# Side-chain changes in a nanobody against a VRR-NUC domain protein

The target is a VRR-NUC domain-containing protein from Mycobacteriales: MDFAMRYDRWYRPWATLFGLGPKWTTIRVVDDILDVKHGWAFCIDVPLKDIKSARLICERPFALGVHPMGDAWLVNGSRHGIVELKFARPVTSKTAKLWAGTWAEVRCLYISLTEPDGFIGALKSRI

The starting nanobody, numbered sequentially along its chain, is: EVQLVESGGGLVQPGGSLRLSCAASGFTVSRYWMGWFRQAPGQEREFVAWISSKSGATFYSDSAKGRFTISRDNAKNTVYLQMNSLKPEDTGVYFCAKDNTGDTYNEDENSWGQGTQVTVSS

Co-folded model of the target and the binder:
Amino acid sequence: MDFAMRYDRWYRPWATLFGLGPKWTTIRVVDDILDVKHGWAFCIDVPLKDIKSARLICERPFALGVHPMGDAWLVNGSRHGIVELKFARPVTSKTAKLWAGTWAEVRCLYISLTEPDGFIGALKSRI
Amino acid sequence: EVQLVESGGGLVQPGGSLRLSCAASGFTVSRYWMGWFRQAPGQEREFVAWISSKSGATFYSDSAKGRFTISRDNAKNTVYLQMNSLKPEDTGVYFCAKDNTGDTYNEDENSWGQGTQVTVSS
């Protein structure tokens, strides 16, 4: 089951130019694994059992792209439709070598989605 | 204190209809994902329906889709499950669920009611 990252209209052409557009972005649930890939910059596989919570948040981040924020990561193309995923334990990013050190461990992930409730509903139906 | 009280269960013939109610107290139903699960004897509790916080988007299991409708009444702080075209396979205890997502790392996944029995017999 595939989901689409939400992109702000003004950002999508720039994201595409830098290899972070929709063609290179996958948000996918298969075999009880959540796979999130955002171009060359971020890749993680999370077992669904390790997802503690998923919710749509009202906060609108100022940043776009891939941003570590303490023990959380923002991986977004839009300031809207932000789903917060909290993990029961830290999950190591598959791009750990690019981010080195403590930035490779993800405890909380923020992603922008075109249909946030559809994504959350899919997770709640399998968790 | 969070409380969920289910009602509306009973005995019904195949093809019949029932409406389950979940009266909530201690919280506002529209701020949380609310749902219905069911458990047949000797089986694990299975998902039936969810209604999303705020927007009220609805999600159904394959067995419920097209026959069951989840809804809520914010004024009464109550969630409903309208069950139509009931089959013997729908027999079980139906539980109202409040999703506790967004709580800190010691959160329960769901809060549950005591359940209401639904029996569909030919």
């Amino acid at each position: 089951m595939d989901f689409a990252m939400r992109y702000d209209r003004w950002y999508r052409p720039w994201a595409t130019l830098f290899g972070l557009g929709p063609k290179w972005t996958t948000i996918r649930v298969v075999d009880d694994i959540l796979d999130v890939k955002h171009g060359w910059a971020f890749c993680i596989d999370v077992p669904l059992k390790d997802i503690k919570s998923a919710r749509l948040i009202c906060e609108r981040p100022f940043a776009l792209g891939v941003h570590p924020m303490g023990d959380a990561w923002l991986v977004n193309g839009s300031r809207h439709g932000i789903v917060e995923l909290k993990f029961a334990r830290p999950v190591t990013s598959k791009t750990a070598k690019l981010w080195a050190g403590t930035w490779a461990e993800v405890r909380c992930l923020y992603i922008s989605l075109t249909e946030p409730d559809g994504f959350i509903g899919a997770l709640k139906s399998r968790i | 204190e969070v409380q969920l009280v289910e009602s509306g269960g009973g005995l019904v013939q195949p093809g019949g209809s029932l409406r389950l109610s979940c009266a909530a107290s201690g919280f506002t139903v529209s701020r949380y994902w609310m749902g219905w699960f069911r458990q047949a004897p000797g089986q694990e509790r299975e998902f039936v329906a969810w209604i999303s916080s705020k927007s009220g988007a609805t999600f159904y299991s394959d067995s419920a889709k097209g026959r069951f409708t989840i809804s809520r009444d914010n004024a009464k702080n109550t969630v409903y499950l309208q069950m139509n075209s009931l089959k013997p396979e729908d027999t079980g205890v139906y539980f109202c669920a409040k999703d506790n997502t967004g709580d800190t790392y010691n959160e329960d996944e769901n809060s549950w009611g005591q359940g209401t029995q639904v029996t569909v017999s030919s």

Every structure and every effect on binding described here comes from computation, not from experiment.

## CDR2 and the target helix

The first mutant, p.Ser52Gln, replaces a binder serine that hydrogen-bonds to target Asp117. Is binding to the target preserved?

Prediction: No, it's reduced. The mutant cannot be placed reliably on the target. Glutamine can also donate a hydrogen bond, but it may be too long for this spot. The starting design remains the running best.

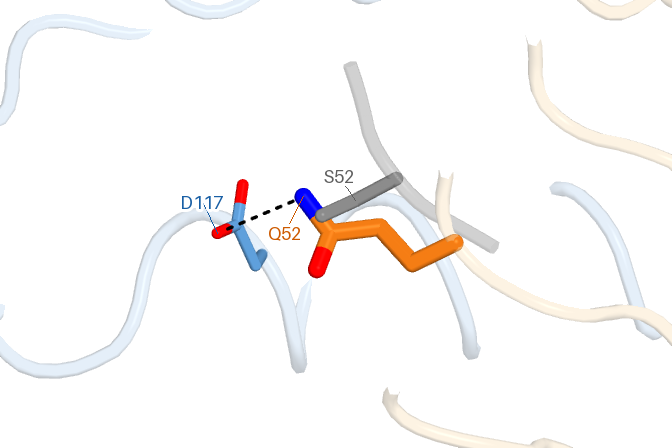
The p.Ser52Gln change beside target Asp117, with the old side chain in gray, the new one in orange and the target in blue. Here and below, any dashes link polar atoms that lie close in one sampled model; the description keeps to bonds found in a majority of the models.

Binder Phe59 lies against target Asp117, Gly118 and Gly121. Is p.Phe59Trp a stronger binder than the running best, or a weaker one?

Prediction: A weaker one. Its position on the target is uncertain. The two glycines leave a flat patch on the helix that plausibly suits a phenyl ring better than a broader indole.

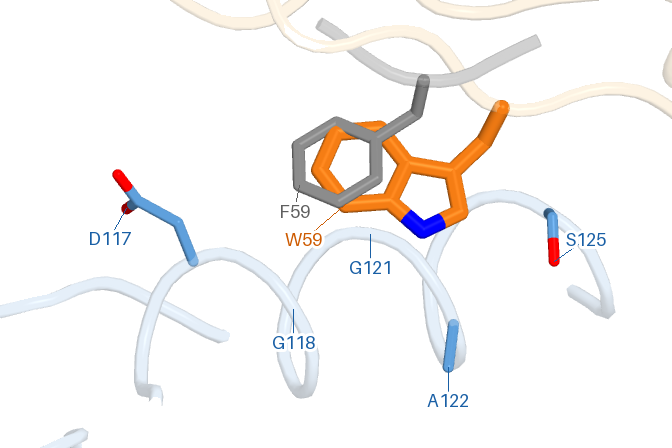
The p.Phe59Trp change with target Asp117, Gly118, Gly121, Ala122 and Ser125.

## CDR3 and the neighboring aromatic residues

Asp103, in the binder's CDR3, makes no lasting contact with the target. Would p.Asp103Tyr count as an affinity-maturing change?

Prediction: Yes, it matures affinity, and this mutant becomes the running best. Tyr103 touches target Ile51, Ser53, Ala54, Leu123 and Lys124. In this version of the loop, the ring probably helps by covering surface between the target's strand and helix, a job poorly suited to a short, charged aspartate.

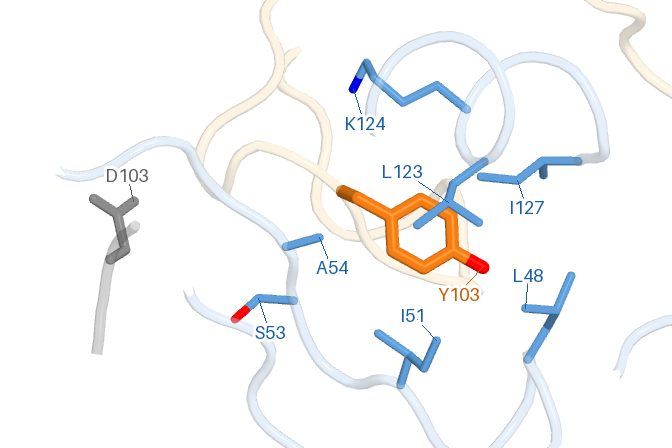
The p.Asp103Tyr change near target Ile51, Ser53, Ala54, Leu123 and Lys124, with the old binder laid onto the new pose.

The mutant p.Trp33Tyr/p.Trp50Gln/p.Gly102Tyr alters all three binder CDRs. Trp33 rests on target Asp117, Ile120, Gly121 and Lys124. Trp50 presses against the same lysine, and the Gly102 backbone hydrogen-bonds to it. Is binding preserved?

Prediction: No, it's greatly reduced. No dependable complex emerges. Altering three partners of target Lys124 may disrupt the packing around it, but this mutant cannot separate their effects.

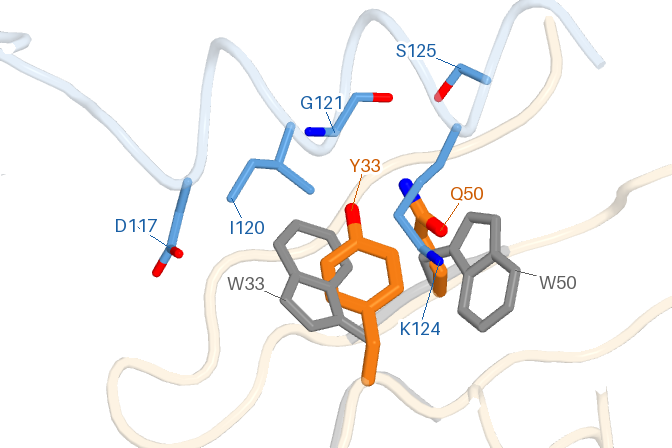
The p.Trp33Tyr/p.Trp50Gln changes laid onto the earlier pose, with target Asp117, Ile120, Gly121, Lys124 and Ser125.

In p.Ser52Pro/p.Ser53Gly/p.Gly102Asn, the binder residues replaced are Ser52, which hydrogen-bonds to target Asp117; Ser53, which only grazes that aspartate; and Gly102, whose backbone bonds to target Lys124. Is this a stronger or a weaker binder than the running best?

Prediction: A much weaker one. The binder finds no convincing placement. Proline lacks serine's hydroxyl, and all three changes could alter loop shape, so none can be singled out.

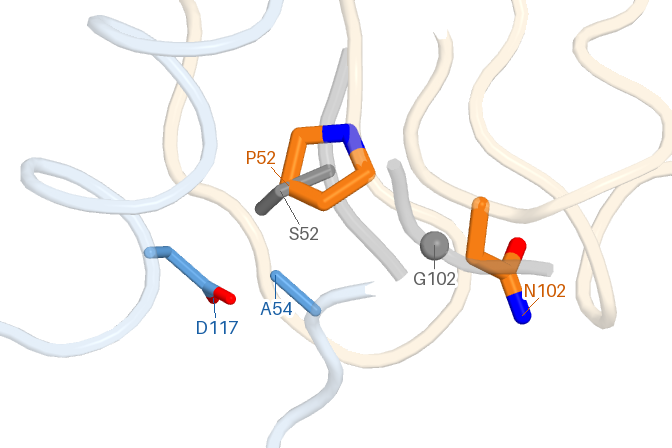
The p.Ser52Pro/p.Gly102Asn changes with target Ala54 and Asp117.

On its own, p.Trp33Tyr swaps the CDR1 ring that spans target Asp117, Ile120, Gly121 and Lys124. Does it mature affinity?

Prediction: No, it erodes affinity sharply. This change alone is enough to leave the bound arrangement unresolved. Tyrosine is aromatic too, but its single ring probably covers too little of the helix.

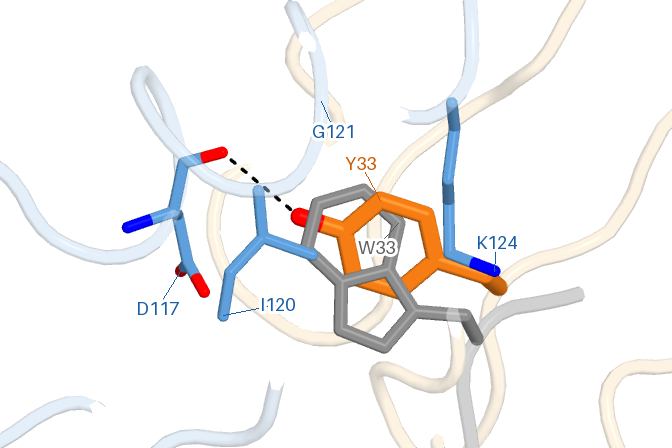
The p.Trp33Tyr change against target Asp117, Ile120, Gly121 and Lys124.

Next comes p.Ser53Asp/p.Phe59Arg/p.Tyr103Pro. Binder Ser53 brushes target Asp117, Phe59 covers target Gly118 and Gly121, and Tyr103 contacts target Ile51, Ser53, Ala54, Leu123 and Lys124. Is binding preserved?

Prediction: No, it falls steeply. There is no trustworthy complex to inspect. Losing two aromatic rings and placing a negative charge near target Asp117 could each contribute.

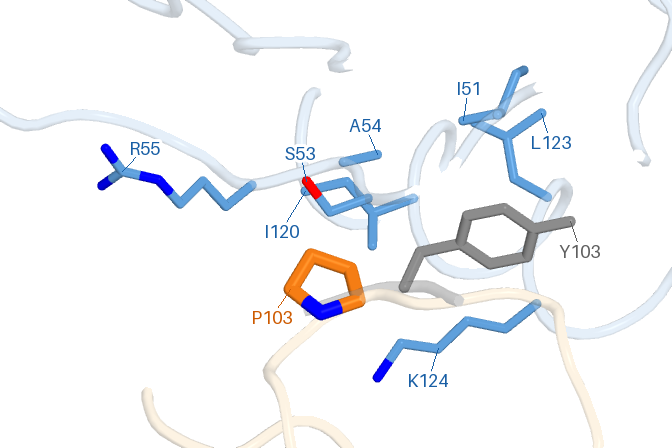
The p.Tyr103Pro change among target Ile51, Ser53, Ala54, Leu123 and Lys124.

Further along CDR3, binder Tyr105 leans on Leu48 and Lys49 of the target. Which better describes p.Tyr105Arg: a stronger binder than the running best, or a weaker one?

Prediction: A stronger binder, so Arg105 is carried forward with Tyr103. The arginine hydrogen-bonds to the backbone of target Lys49, lies against target Lys52 and pairs with that residue backbone to backbone. A flexible polar side chain may let the loop settle along the target more easily than a rigid ring does.

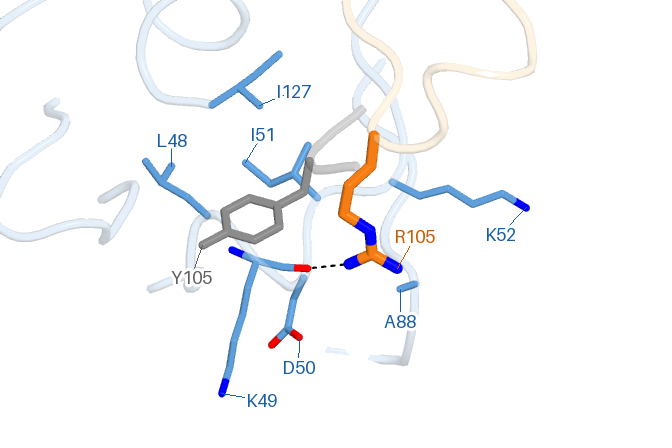
The p.Tyr105Arg change with target Leu48, Lys49, Ile51 and Lys52.

Back in CDR2, binder Trp50 sits against target Lys124. Would p.Trp50Ile be an affinity-maturing change?

Prediction: No, it erodes affinity severely. How the mutant would sit on the target is unclear. A broad aromatic face is a good partner for lysine's long side chain, and isoleucine, although hydrophobic, probably cannot stand in for it.

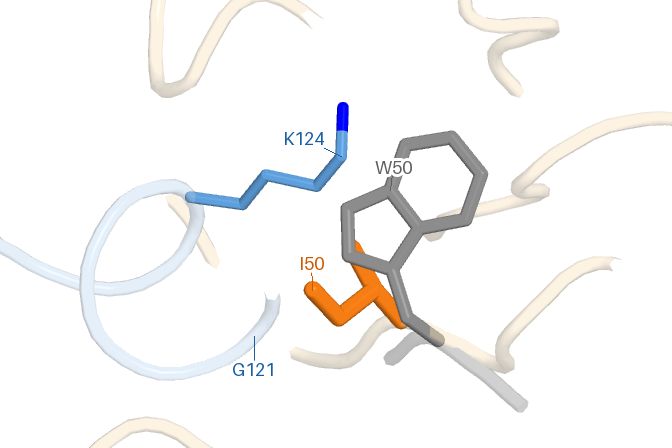
The p.Trp50Ile change beside target Gly121 and Lys124.

## CDR3 along the target strand

The mutant p.Gly102Tyr/p.Tyr103Ser/p.Glu107Met stays within the binder's CDR3. The Gly102 backbone bonds to target Lys124. Tyr103 touches target Ile51, Ser53, Ala54, Leu123, Lys124 and Ile127, and its backbone pairs with that of Ala54. Glu107 has no consistent partner on the target. Is binding preserved?

Prediction: Preserved and improved, and all three changes enter the running best. Tyr102 now makes the backbone pairing with target Ala54 and rests on target Arg55, while Ser103 takes over the backbone bond to Lys124. Met107 forms no stable contact.

Elsewhere, binder Thr104 gains hydrogen bonds to the backbones of target Ile51 and Lys52, and Trp50 gains one to the backbone of target Lys124. Binder Arg105 gives up its backbone pairing with Lys52. The loop appears to have slid along the strand by one residue, which may explain the gain, though no single change can take the credit.

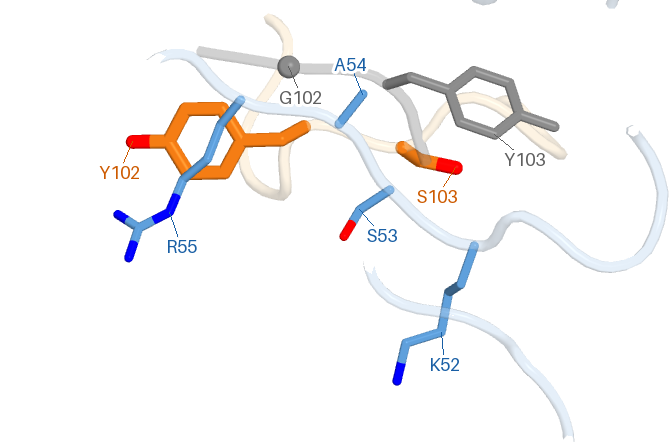
The p.Gly102Tyr/p.Tyr103Ser changes along target Lys52, Ser53, Ala54 and Arg55, with the old binder laid onto the new pose.

The change p.Ser103Tyr returns tyrosine to a binder position whose backbone now bonds to target Lys124. Is the result a stronger binder or a weaker one?

Prediction: A far weaker one. Tyr103 keeps that bond and touches target Lys52 and Ser53. However, binder Thr104 loses its backbone pairing with target Lys52 and its contact with Ala54, and binder Arg105 trades target Ile51 for Leu48. With tyrosine already at 102, a second ring seems to push the loop out of alignment. A residue's value can depend on its neighbors.

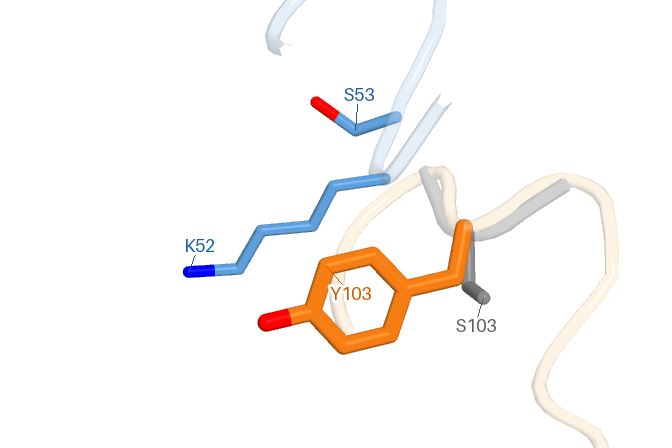
The p.Ser103Tyr change beside target Lys52 and Ser53.

Binder Tyr102 pairs with the backbone of target Ala54 and lies against target Arg55. Would p.Tyr102Asp mature affinity?

Prediction: No, it erodes affinity. Asp102 keeps both interactions, so the contacts alone do not explain the drop. No salt bridge to Arg55 appears, and the ring may simply offer the arginine more surface.

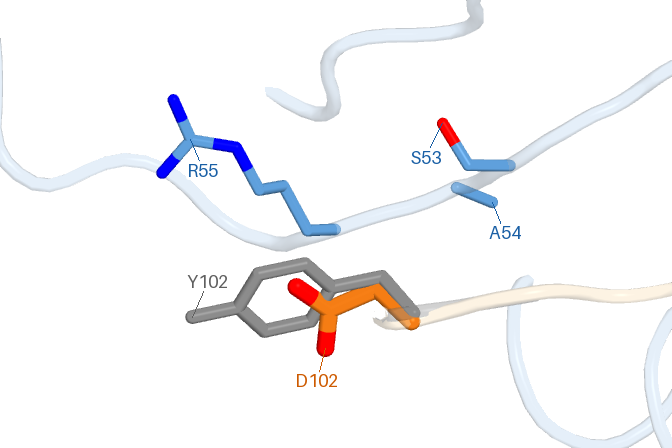
The p.Tyr102Asp change with target Ser53, Ala54 and Arg55.

## The helix face around target Gly121

The change p.Phe59Tyr adds a hydroxyl to the binder ring that covers target Gly118 and Gly121. Is binding preserved?

Prediction: No, it's greatly reduced. The mutant has no well-defined position on the target. One possible reason is that the hydroxyl would be buried without a hydrogen-bonding partner.

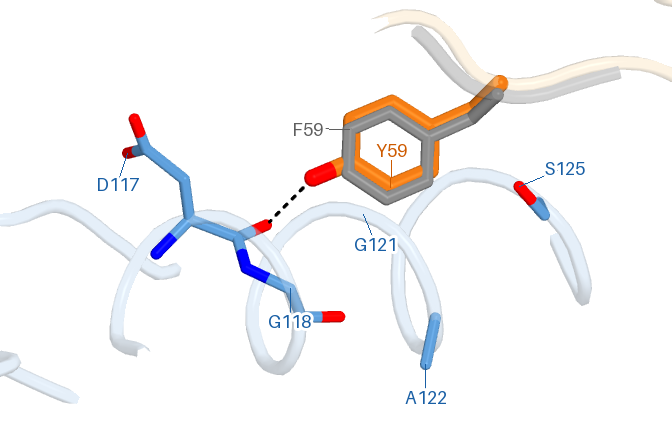
The p.Phe59Tyr change with target Asp117, Gly118, Gly121, Ala122 and Ser125.

With p.Trp33Asn, a small amide replaces the binder indole lying across target Asp117, Ile120, Gly121 and Lys124. Is this mutant stronger or weaker than the running best?

Prediction: Much weaker. As with tyrosine here, no reliable complex results. Both replacements are smaller than tryptophan, which suggests that the whole indole surface matters.

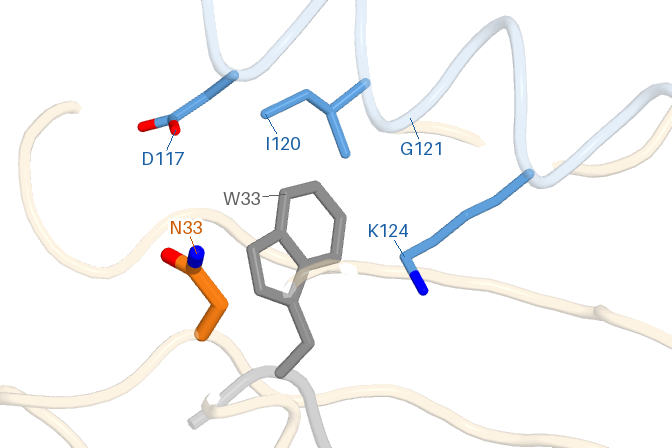
The p.Trp33Asn change against target Asp117, Ile120, Gly121 and Lys124.

Tested alone, p.Phe59Arg puts a long, charged side chain where the binder's phenyl ring meets target Gly118 and Gly121. Is it an affinity-maturing change?

Prediction: No, it erodes affinity heavily. Arg59 touches target Gly121 and Ala122 but no longer Gly118. Taken with the tryptophan and tyrosine results, this points to a patch that prefers a compact, wholly nonpolar ring.

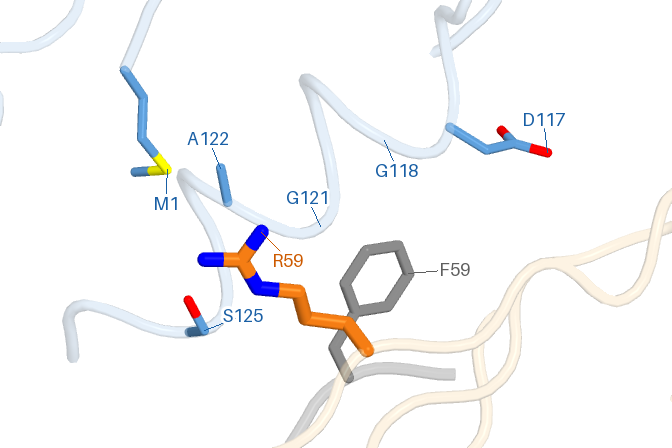
The p.Phe59Arg change near target Gly118, Gly121 and Ala122.

## CDR3 beside target Ile51

Binder Arg105 hydrogen-bonds to the backbone of target Lys49 and contacts target Ile51 and Lys52. Is binding preserved in p.Arg105Gln?

Prediction: Yes, essentially preserved, though the running best keeps arginine. Gln105 touches target Lys49 and Ile51 without the hydrogen bond. Neither that bond nor the positive charge seems essential in this loop, and a flexible polar side chain may be enough.

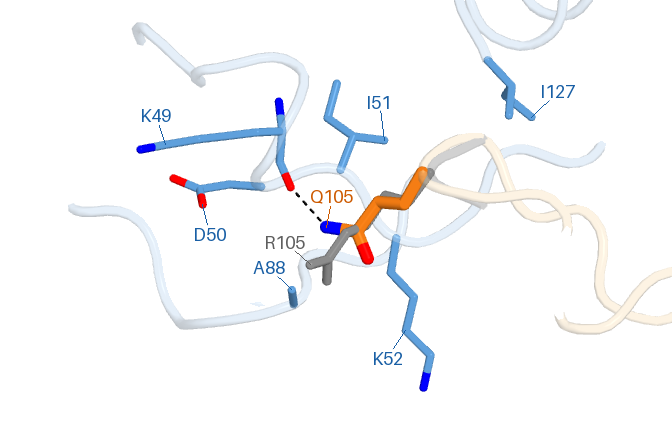
The p.Arg105Gln change with target Lys49, Ile51 and Lys52.

Binder Thr104 hydrogen-bonds to the backbone of target Ile51, pairs its own backbone with target Lys52, and nestles against target Ser53, Ala54 and Leu123. Does p.Thr104Ser make a stronger binder or a weaker one?

Prediction: A far weaker one. Ser104 contacts target Ile127 instead. Binder Ser103 loses its bond to target Lys124, and Arg105 leaves target Ile51 and Lys52, although Tyr102 gains contact with target Ser53 and Ala54. Serine lacks only threonine's methyl group, so that group probably seats the residue and holds the surrounding loop in place.

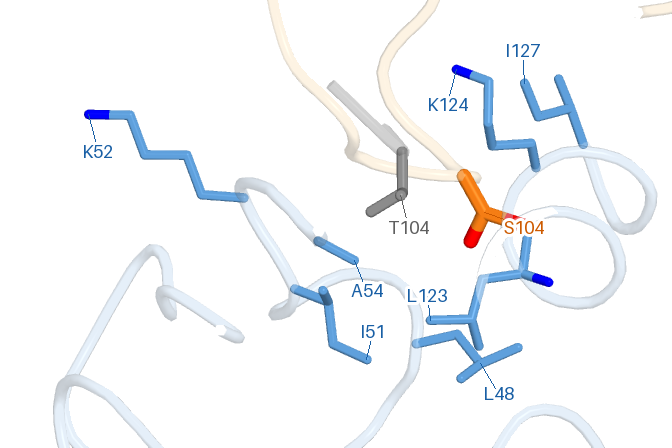
The p.Thr104Ser change among target Ile51, Lys52, Ala54, Leu123, Lys124 and Ile127.

## The whole interface

The best design overall is p.Gly102Tyr/p.Asp103Ser/p.Tyr105Arg/p.Glu107Met relative to the start. It is predicted to bind far better than the starting nanobody, with moderate confidence in the modelled interface.

Its sequence is: EVQLVESGGGLVQPGGSLRLSCAASGFTVSRYWMGWFRQAPGQEREFVAWISSKSGATFYSDSAKGRFTISRDNAKNTVYLQMNSLKPEDTGVYFCAKDNTYSTRNMDENSWGQGTQVTVSS

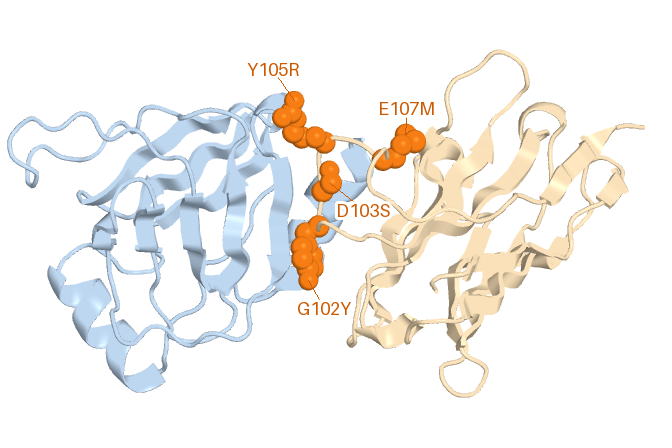
The final complex, with the target in pale blue, the binder in pale orange and the side chains that differ from the start as orange spheres.

Against the target helix, the predictions favor a specific set of binder rings: tryptophan at 33 across the helix face, tryptophan at 50 beside target Lys124, and phenylalanine at 59 over the two glycines. Short hydrogen-bond donors, binder Ser52 and Ser55, meet target Asp117. Binder Asp99 forms a salt bridge with target Lys124, and framework Phe47 touches target Ser125, though positions 47, 55 and 99 are never varied.

Along the target strand, the predictions favor a CDR3 that pairs backbone to backbone, with an aromatic residue at 102, a small one beside it at 103, threonine at 104 and a flexible polar residue such as arginine or glutamine at 105. Met107 has no evident role at the interface.

They argue against shrinking either tryptophan, adding bulk or polarity at 59, lengthening binder Ser52, putting aspartate at 102, placing tyrosines at both 102 and 103, or removing the methyl group of Thr104.